# Designing a minibinder against a Nocardioides ASCH domain

The target is an ASCH domain-containing protein from Nocardioides.

Target sequence: MKALSVRQPWAWAILRAGKNIENRTRSTSHRGLLLIHASRSMAATAEHQQIEQLAHPLRIPPFGRPAEDTALKFGAIIGAVNLDRVHTCDGSCSPWAWPDATHWVVSNPIVLTEHIDVPGRLGVWDVPVDIADRVRAAMPR

Starting binder sequence: MSYIVREFQISEKLKAYLFLSEDKKIVAILILYDGAPIPFKLEKINENTKKIKAKTKSGKIINIYLDKDANLIAVEE

Folding the sequences together gives this model.
Amino acid sequence: MKALSVRQPWAWAILRAGKNIENRTRSTSHRGLLLIHASRSMAATAEHQQIEQLAHPLRIPPFGRPAEDTALKFGAIIGAVNLDRVHTCDGSCSPWAWPDATHWVVSNPIVLTEHIDVPGRLGVWDVPVDIADRVRAAMPR
Amino acid sequence: MSYIVREFQISEKLKAYLFLSEDKKIVAILILYDGAPIPFKLEKINENTKKIKAKTKSGKIINIYLDKDANLIAVEE
């Protein structure tokens, strides 16, 4: 089994938010089943500069109750995708695609029934046999 | 690390994911409009209120207001 280590929140986004492009600097020859490993670090996505001033805020009735909070997983295999193809373009292939990146097109996200703690590695890496057995047992089907 | 994900289905087309530390500090945000991520900026309004100003592909401005504990309090389109 092959795995890819992805920083949060992007690992979450691939498995739960419809992120169909993983943006990388390098390509891979691997295709098919790709395990998603959440690395131990968080990418900074909320650290944005101040924006100009604001319109007058409006009060509106609350929408329906928000979903319950979910624990964010790190340092573990948390799911799987199918790696369909790898290409480069100007970023027009998906709203998730960055310009100047190699686009790994993924589909069919599967969330494991439990996370499997394991150290990540750079690039596409081979999962140890004992970890692969645990992954198969954690598949939802 | 002890992070959580808070999800708001704000409307049929608008969804927000907040990624929070233990003390409810926002460390990452994803705003989806019609299934696609849209750009945003986070702004502190006052000690008790933060605003996410997001912009759709068509240029529409969406303001999402949060209290100090990252609870949704208002949305403005």

Every structure and every effect on binding described here is a computer prediction, not a measurement.

## Candidate 1: Y3H+F19L

Y3H+F19L is expected to reduce affinity. In the starting binder, which is the first template, Y3 lies against target M42, L72 and F74, while F19 covers target P9, W12 and L72. The candidate has no reliable bound structure. A smaller, more polar ring and a leucine probably cover this hydrophobic patch less well, though their effects cannot be separated.

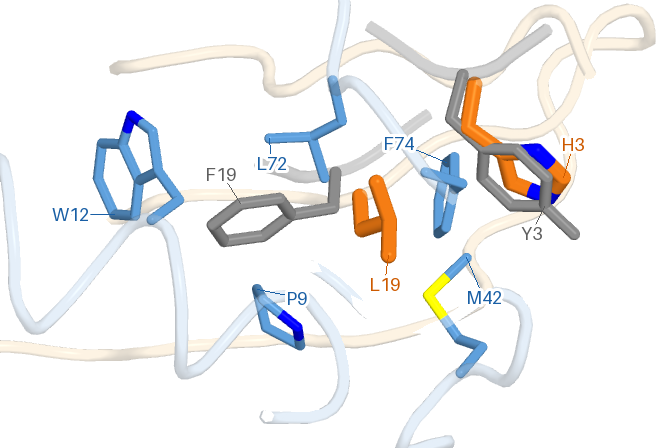
Y3H+F19L near target P9, W12, M42, L72 and F74, with old side chains in gray, new ones in orange and target residues in blue. Throughout, dashed lines are the polar contacts of just the one model drawn; the text follows the consensus of the predictions, so the two can differ.

## Candidate 2: E43Q

E43Q is expected to enhance affinity, and the candidate becomes the template. The glutamate, in the binder's fourth strand, rests on target I51, whereas the glutamine only brushes target H48. Contacts alone don't explain the gain. Glutamine keeps the size and drops the negative charge, which may be more comfortable near target E52.

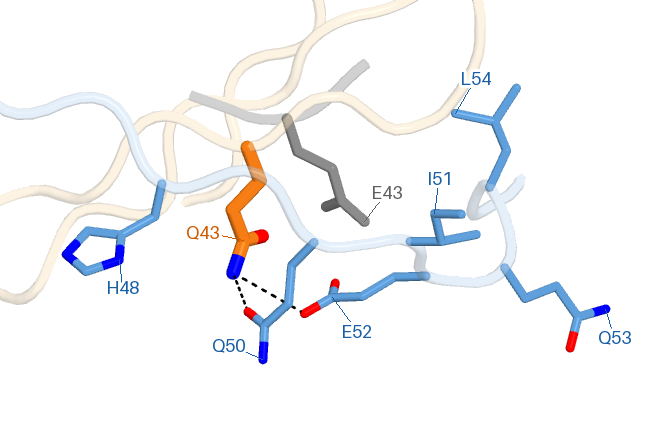
E43Q beside target H48, I51 and E52.

## Candidate 3: L72V+A74G

Predicted affinity rises with L72V+A74G, and both substitutions join the template. The binder's L72, in a loop, grazes target P61, while valine settles against target F63. In the adjoining strand, glycine trades the alanine's contact with target P57 for light touches on I60, P61 and F63.

Binder Y65 also gains target I60, and binder V75 gains F63. Trimming the pair may let this hydrophobic target loop nestle closer.

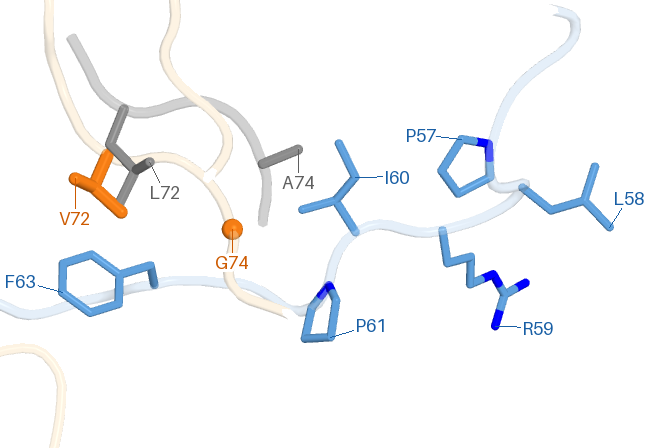
L72V+A74G along target P57, I60, P61 and F63.

## Candidate 4: I4Y+R6N

I4Y+R6N is expected to reduce affinity sharply. In the template's first strand, I4 leans on target D69 and R6 forms a salt bridge with it. The binder now shifts, putting Y4 against target A71 and N6 against L58 and R59.

The salt bridge disappears, as do the backbone hydrogen bonds from binder E7 to target E68 and from binder L42 to target Q49. Losing the arginine's charge is a plausible cause, but the bulky tyrosine may contribute.

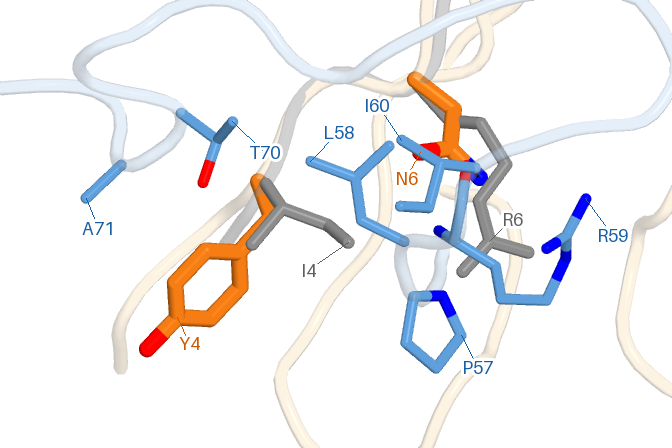
I4Y+R6N with target L58, R59, T70 and A71, the old binder laid onto the new pose.

## Candidate 5: F8W+I73Y

With F8W+I73Y, expected affinity falls. Binder F8 sits against target F63 and A67, but the larger tryptophan lies on G64 and R65 instead. Binder I73 skims target I60 through F63, while tyrosine reaches L58. The backbone bond between binder E7 and target E68 is lost, as is binder Y65's contact with target I60. The extra bulk may upset the fit around this loop.

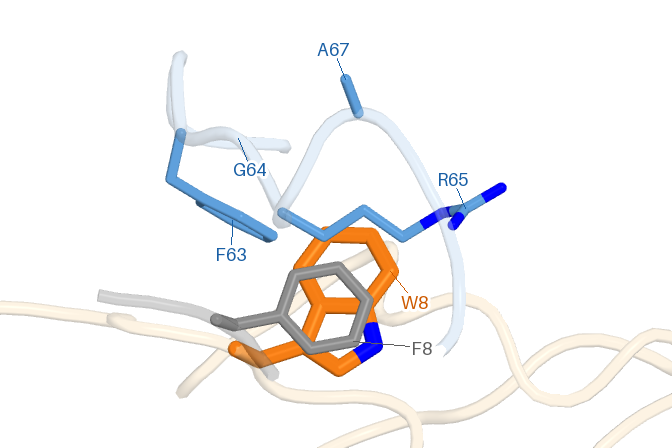
F8W with target F63, G64, R65 and A67.

## Candidate 6: K44S

K44S leaves predicted affinity about the same and is not kept. The lysine, in the binder's fourth strand, contacts target I51 and makes a backbone hydrogen bond with target E52. Serine only grazes target Q49 and I51, so the lysine's contacts seem to contribute little.

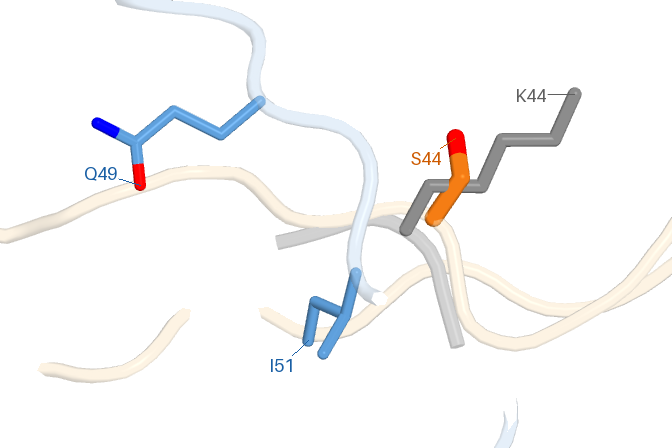
K44S next to target Q49 and I51.

## Candidate 7: I4S+L42N

A large drop in affinity is expected from I4S+L42N. Serine retains only faint contact with target D69 through L72, where binder I4 leaned on D69. Asparagine gives up binder L42's contact with target H48 and its backbone bond to Q49.

The binder moves, and its F8 and I10 leave target F63. A new salt bridge from binder K24 to target D69 apparently cannot make up for the disruption.

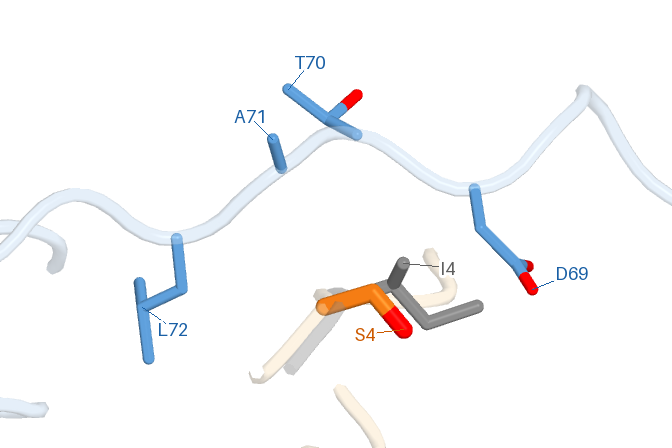
I4S with target D69, T70, A71 and L72, the old binder laid onto the new pose.

## Candidate 8: I4W+L42M

I4W+L42M is predicted to reduce affinity greatly. Tryptophan spreads beyond target D69 onto T70 and A71, and binder M42 makes its backbone bond with target H48 instead of Q49. Further along the first strand, binder R6 loses target A67, E7 loses its bond to target E68, and F8 leaves target F63. Broader contact at one position comes with a looser strand overall.

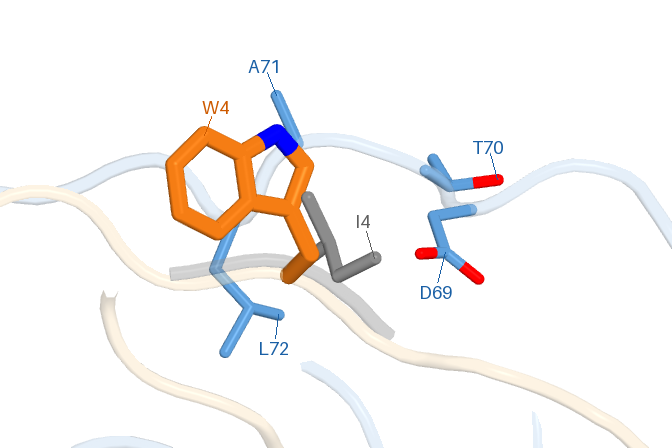
I4W alongside target D69, T70, A71 and L72.

## Candidate 9: A28I+L32F

For A28I+L32F, the prediction is a steep loss of affinity. Both positions lie in the binder's third strand, where A28 fits against target P9 and T45, and L32 against target A17 and W96. No dependable bound arrangement emerges for the candidate. Both replacements are larger, so crowding is a reasonable guess, at either site or both.

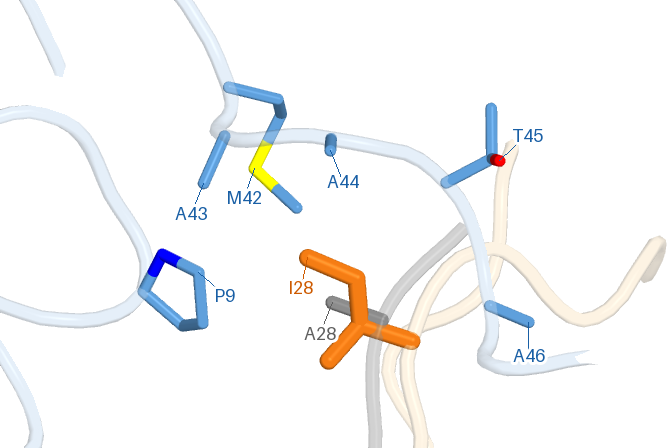
A28I near target P9, M42 and T45.

## Candidate 10: I4M+A36E

I4M+A36E should, by prediction, reduce affinity substantially. Methionine extends from target D69 to T70 and A71, and the glutamate in the binder's loop keeps the alanine's contact with target P95. However, binder Y3 loses target M42, R6 loses target A67, and E7 no longer bonds to target E68. The loosened strand may be responsible, or the charge placed against a nonpolar proline.

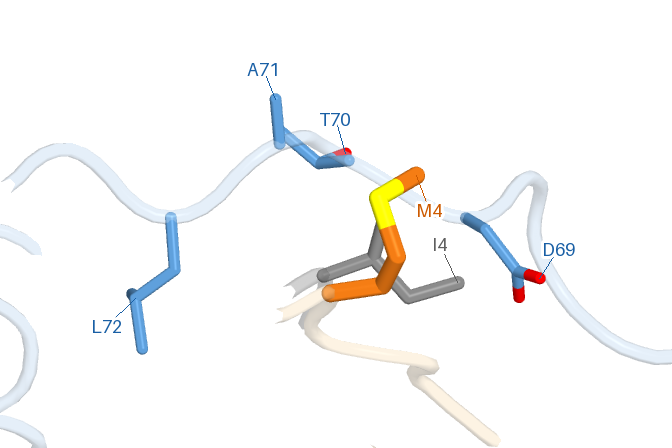
I4M beside target D69, T70, A71 and L72.

## Candidate 11: L30P+L42I

Expected affinity is far lower with L30P+L42I. In the template, L30 lightly touches target W10 and A13, while L42 contacts target H48 and bonds to the backbone of Q49. The candidate cannot be placed on the target with any certainty. Proline lacks a backbone NH and could disrupt the binder's third strand, although the isoleucine's share is unknown.

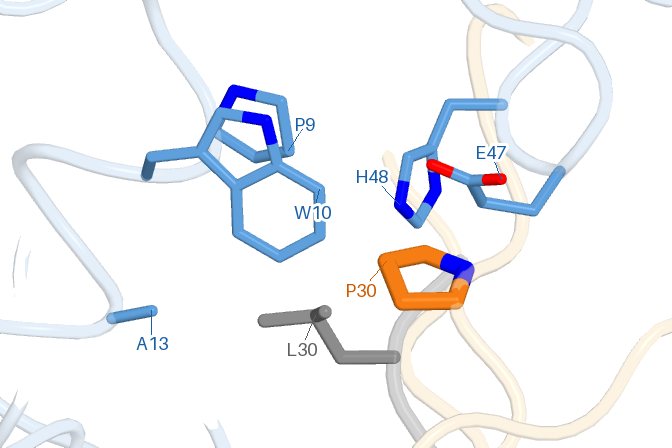
L30P near target P9, W10 and A13.

## Candidate 12: I4L+Q9F

I4L+Q9F is expected to reduce affinity. Leucine keeps the isoleucine's contact with target D69, but binder Q9's backbone hydrogen bond to target R65 vanishes, and phenylalanine finds no lasting partner. Binder E7 and F8 also let go of target E68 and F63. A salt bridge from binder K24 to target D69 appears, but the first strand seems less well anchored.

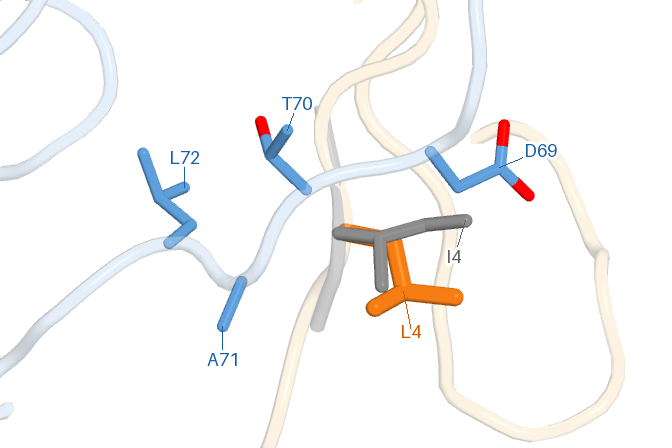
I4L with target D69, T70, A71 and L72.

## Candidate 13: D69N

Predicted affinity is essentially unchanged by D69N, so the template stays. This is the binder's own D69, in a loop where neither aspartate nor asparagine makes sustained contact with the target. The backbone bond from binder L42 to target Q49 drops out, which suggests that bond is dispensable.

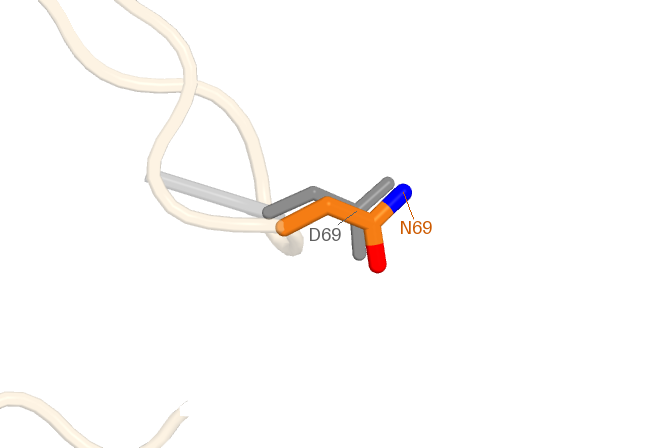
D69N on the binder, with no target residue close enough to be drawn.

## Candidate 14: E7Y+P37R

E7Y+P37R brings a large expected reduction in affinity. Tyrosine preserves binder E7's backbone bond to target E68 and adds side-chain contact there. Binder P37 rests against target P95 and W96, whereas arginine keeps only W96. The bond from binder L42 to target Q49 also goes. Swapping a rigid, nonpolar proline for a flexible, charged residue may be costly, but neither substitution is tested alone.

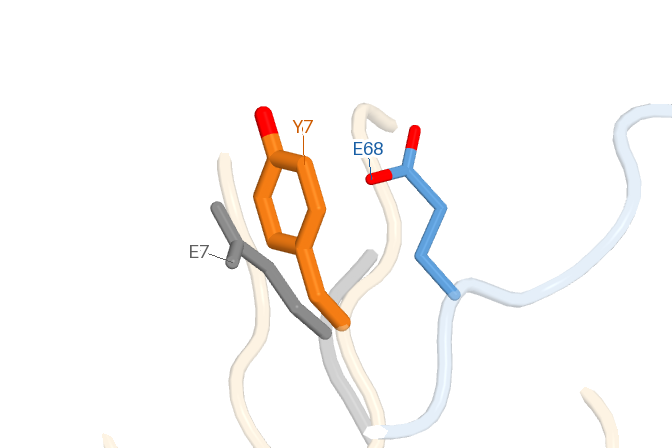
E7Y next to target E68.

## Candidate 15: V5F

On its own, V5F is expected to reduce affinity markedly. Binder V5 contacts target W12 and L72 and makes a backbone bond with T70. Phenylalanine keeps all of this and adds side-chain contact with T70.

Elsewhere, binder E7 and L42 lose their backbone bonds to the target and binder Y17 leaves target A17, although binder K24 gains a salt bridge with target D69. The ring is probably too large for the site and displaces its neighbors.

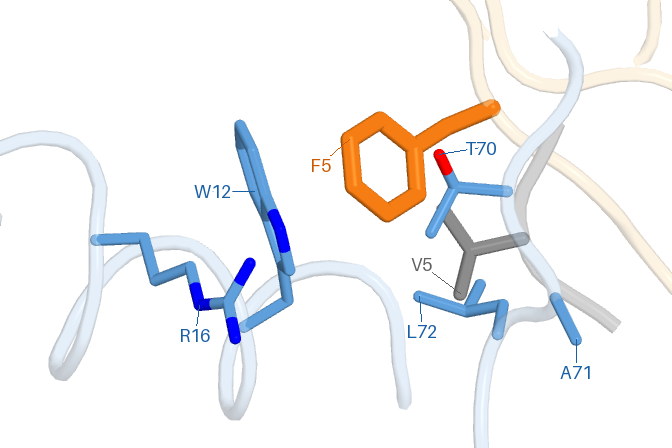
V5F among target W12, R16, T70 and L72.

## Candidate 16: I4V+L32I

Two conservative substitutions, I4V+L32I, lower the predicted affinity. Valine contacts target T70 in place of D69. Isoleucine keeps binder L32's contact with target W96 but misses A17, and binder L42 loses its bond to target Q49. Both sites remain hydrophobic, so side-chain shape may matter at one or both.

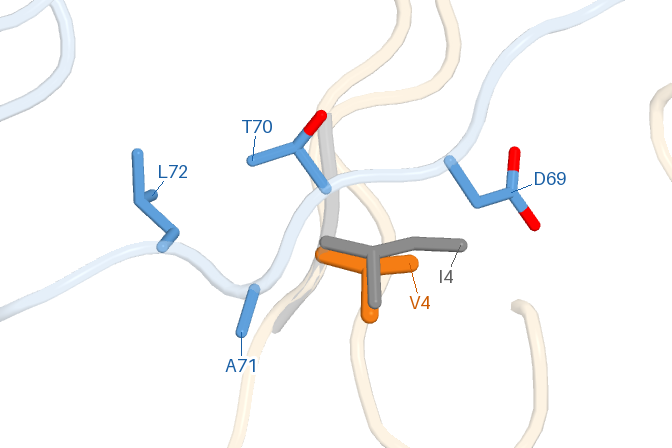
I4V beside target D69, T70, A71 and L72.

## Candidate 17: T49I+K51R

T49I+K51R is expected to enhance affinity, and this candidate is the new template. Neither original residue, in the binder's fifth strand, holds a persistent contact with the target. Isoleucine now meets target I60, and arginine forms a salt bridge with target E52. A hydrophobic partner for I60 and a longer-reaching positive charge both make chemical sense, though the gain belongs to the pair.

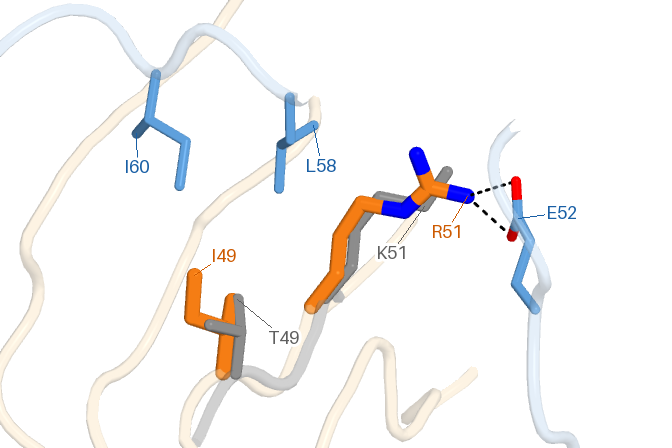
T49I+K51R with target E52, L58 and I60.

## Candidate 18: I29P

A severe fall in affinity is predicted for I29P. Binder I29, in the third strand, makes a backbone hydrogen bond to target T45 and lies against A46. Proline does neither, probably because its ring removes the backbone NH and distorts the strand. Binder V27 picks up a bond to T45, but binder V5 loses target L72, and binder L42 slips from target H48 to E47.

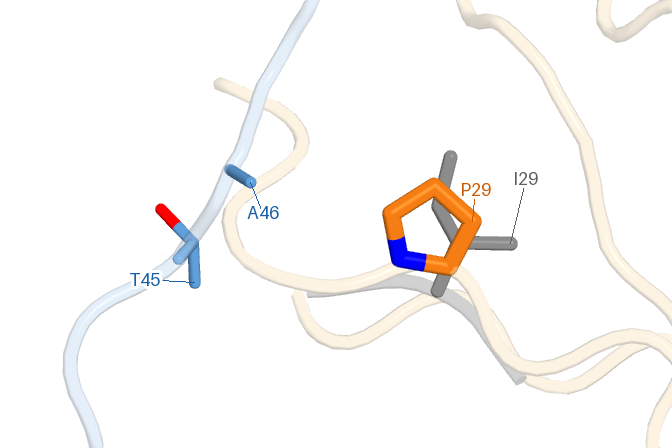
I29P by target T45 and A46.

## Candidate 19: I29P+N71F

I29P+N71F is expected to reduce affinity heavily. Proline again forfeits the contacts with target T45 and A46, and binder L42 again leaves target H48. In a binder loop, phenylalanine reaches target A67 where N71 had no regular partner. That addition does not offset the penalty already seen with the proline alone.

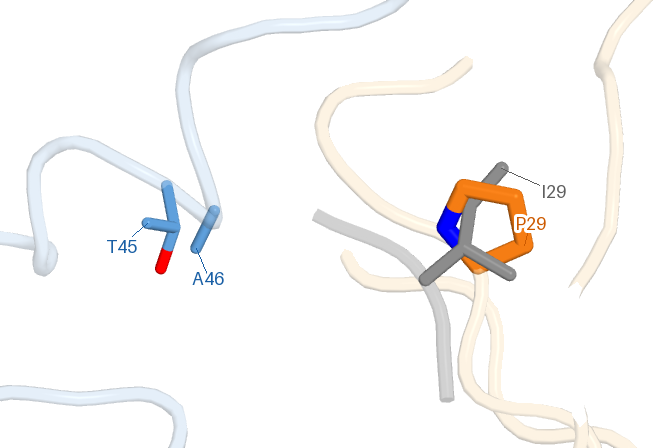
I29P near target T45 and A46, in the candidate that also carries N71F.

## What this target wants from a binder

The best design is candidate 17, which carries E43Q+L72V+A74G+T49I+K51R. Its interface is modelled with confidence, and its predicted affinity is far above that of the starting binder.

Final binder sequence: MSYIVREFQISEKLKAYLFLSEDKKIVAILILYDGAPIPFKLQKINENIKRIKAKTKSGKIINIYLDKDANVIGVEE

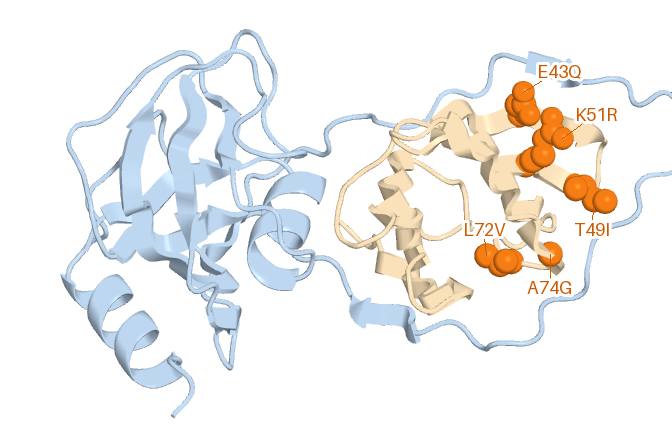
The whole final complex, with the target in pale blue, the binder in pale orange and side chains that differ from the start as orange spheres.

The predictions favor a first strand that follows the target's backbone, with binder Y3, V5 and E7 bonded to target L72, T70 and E68. They favor aromatics at binder positions 3, 17 and 19 and a compact valine at 5, together covering the hydrophobic patch around target W12 and L72. Isoleucine at binder position 4 is never bettered, though every alternative comes with a second substitution.

Around target I60 and F63, the preferred binder has hydrophobic side chains at F8, I10, I49, Y65, V72 and V75, with glycine at 74. Its arginines at 6 and 51 pair with target D69 and E52, and neutral glutamine is favored over glutamate at 43. Binder A28 and I29 fit against target T45 and A46, while binder L30, L32, A36 and P37 give nonpolar cover to target P95 and W96.

The predictions argue against proline in the binder's third strand, a large ring at position 5, and new contacts that come at the cost of the first strand's backbone pairing. They favor keeping that framework and adding well-matched contacts from positions that do little.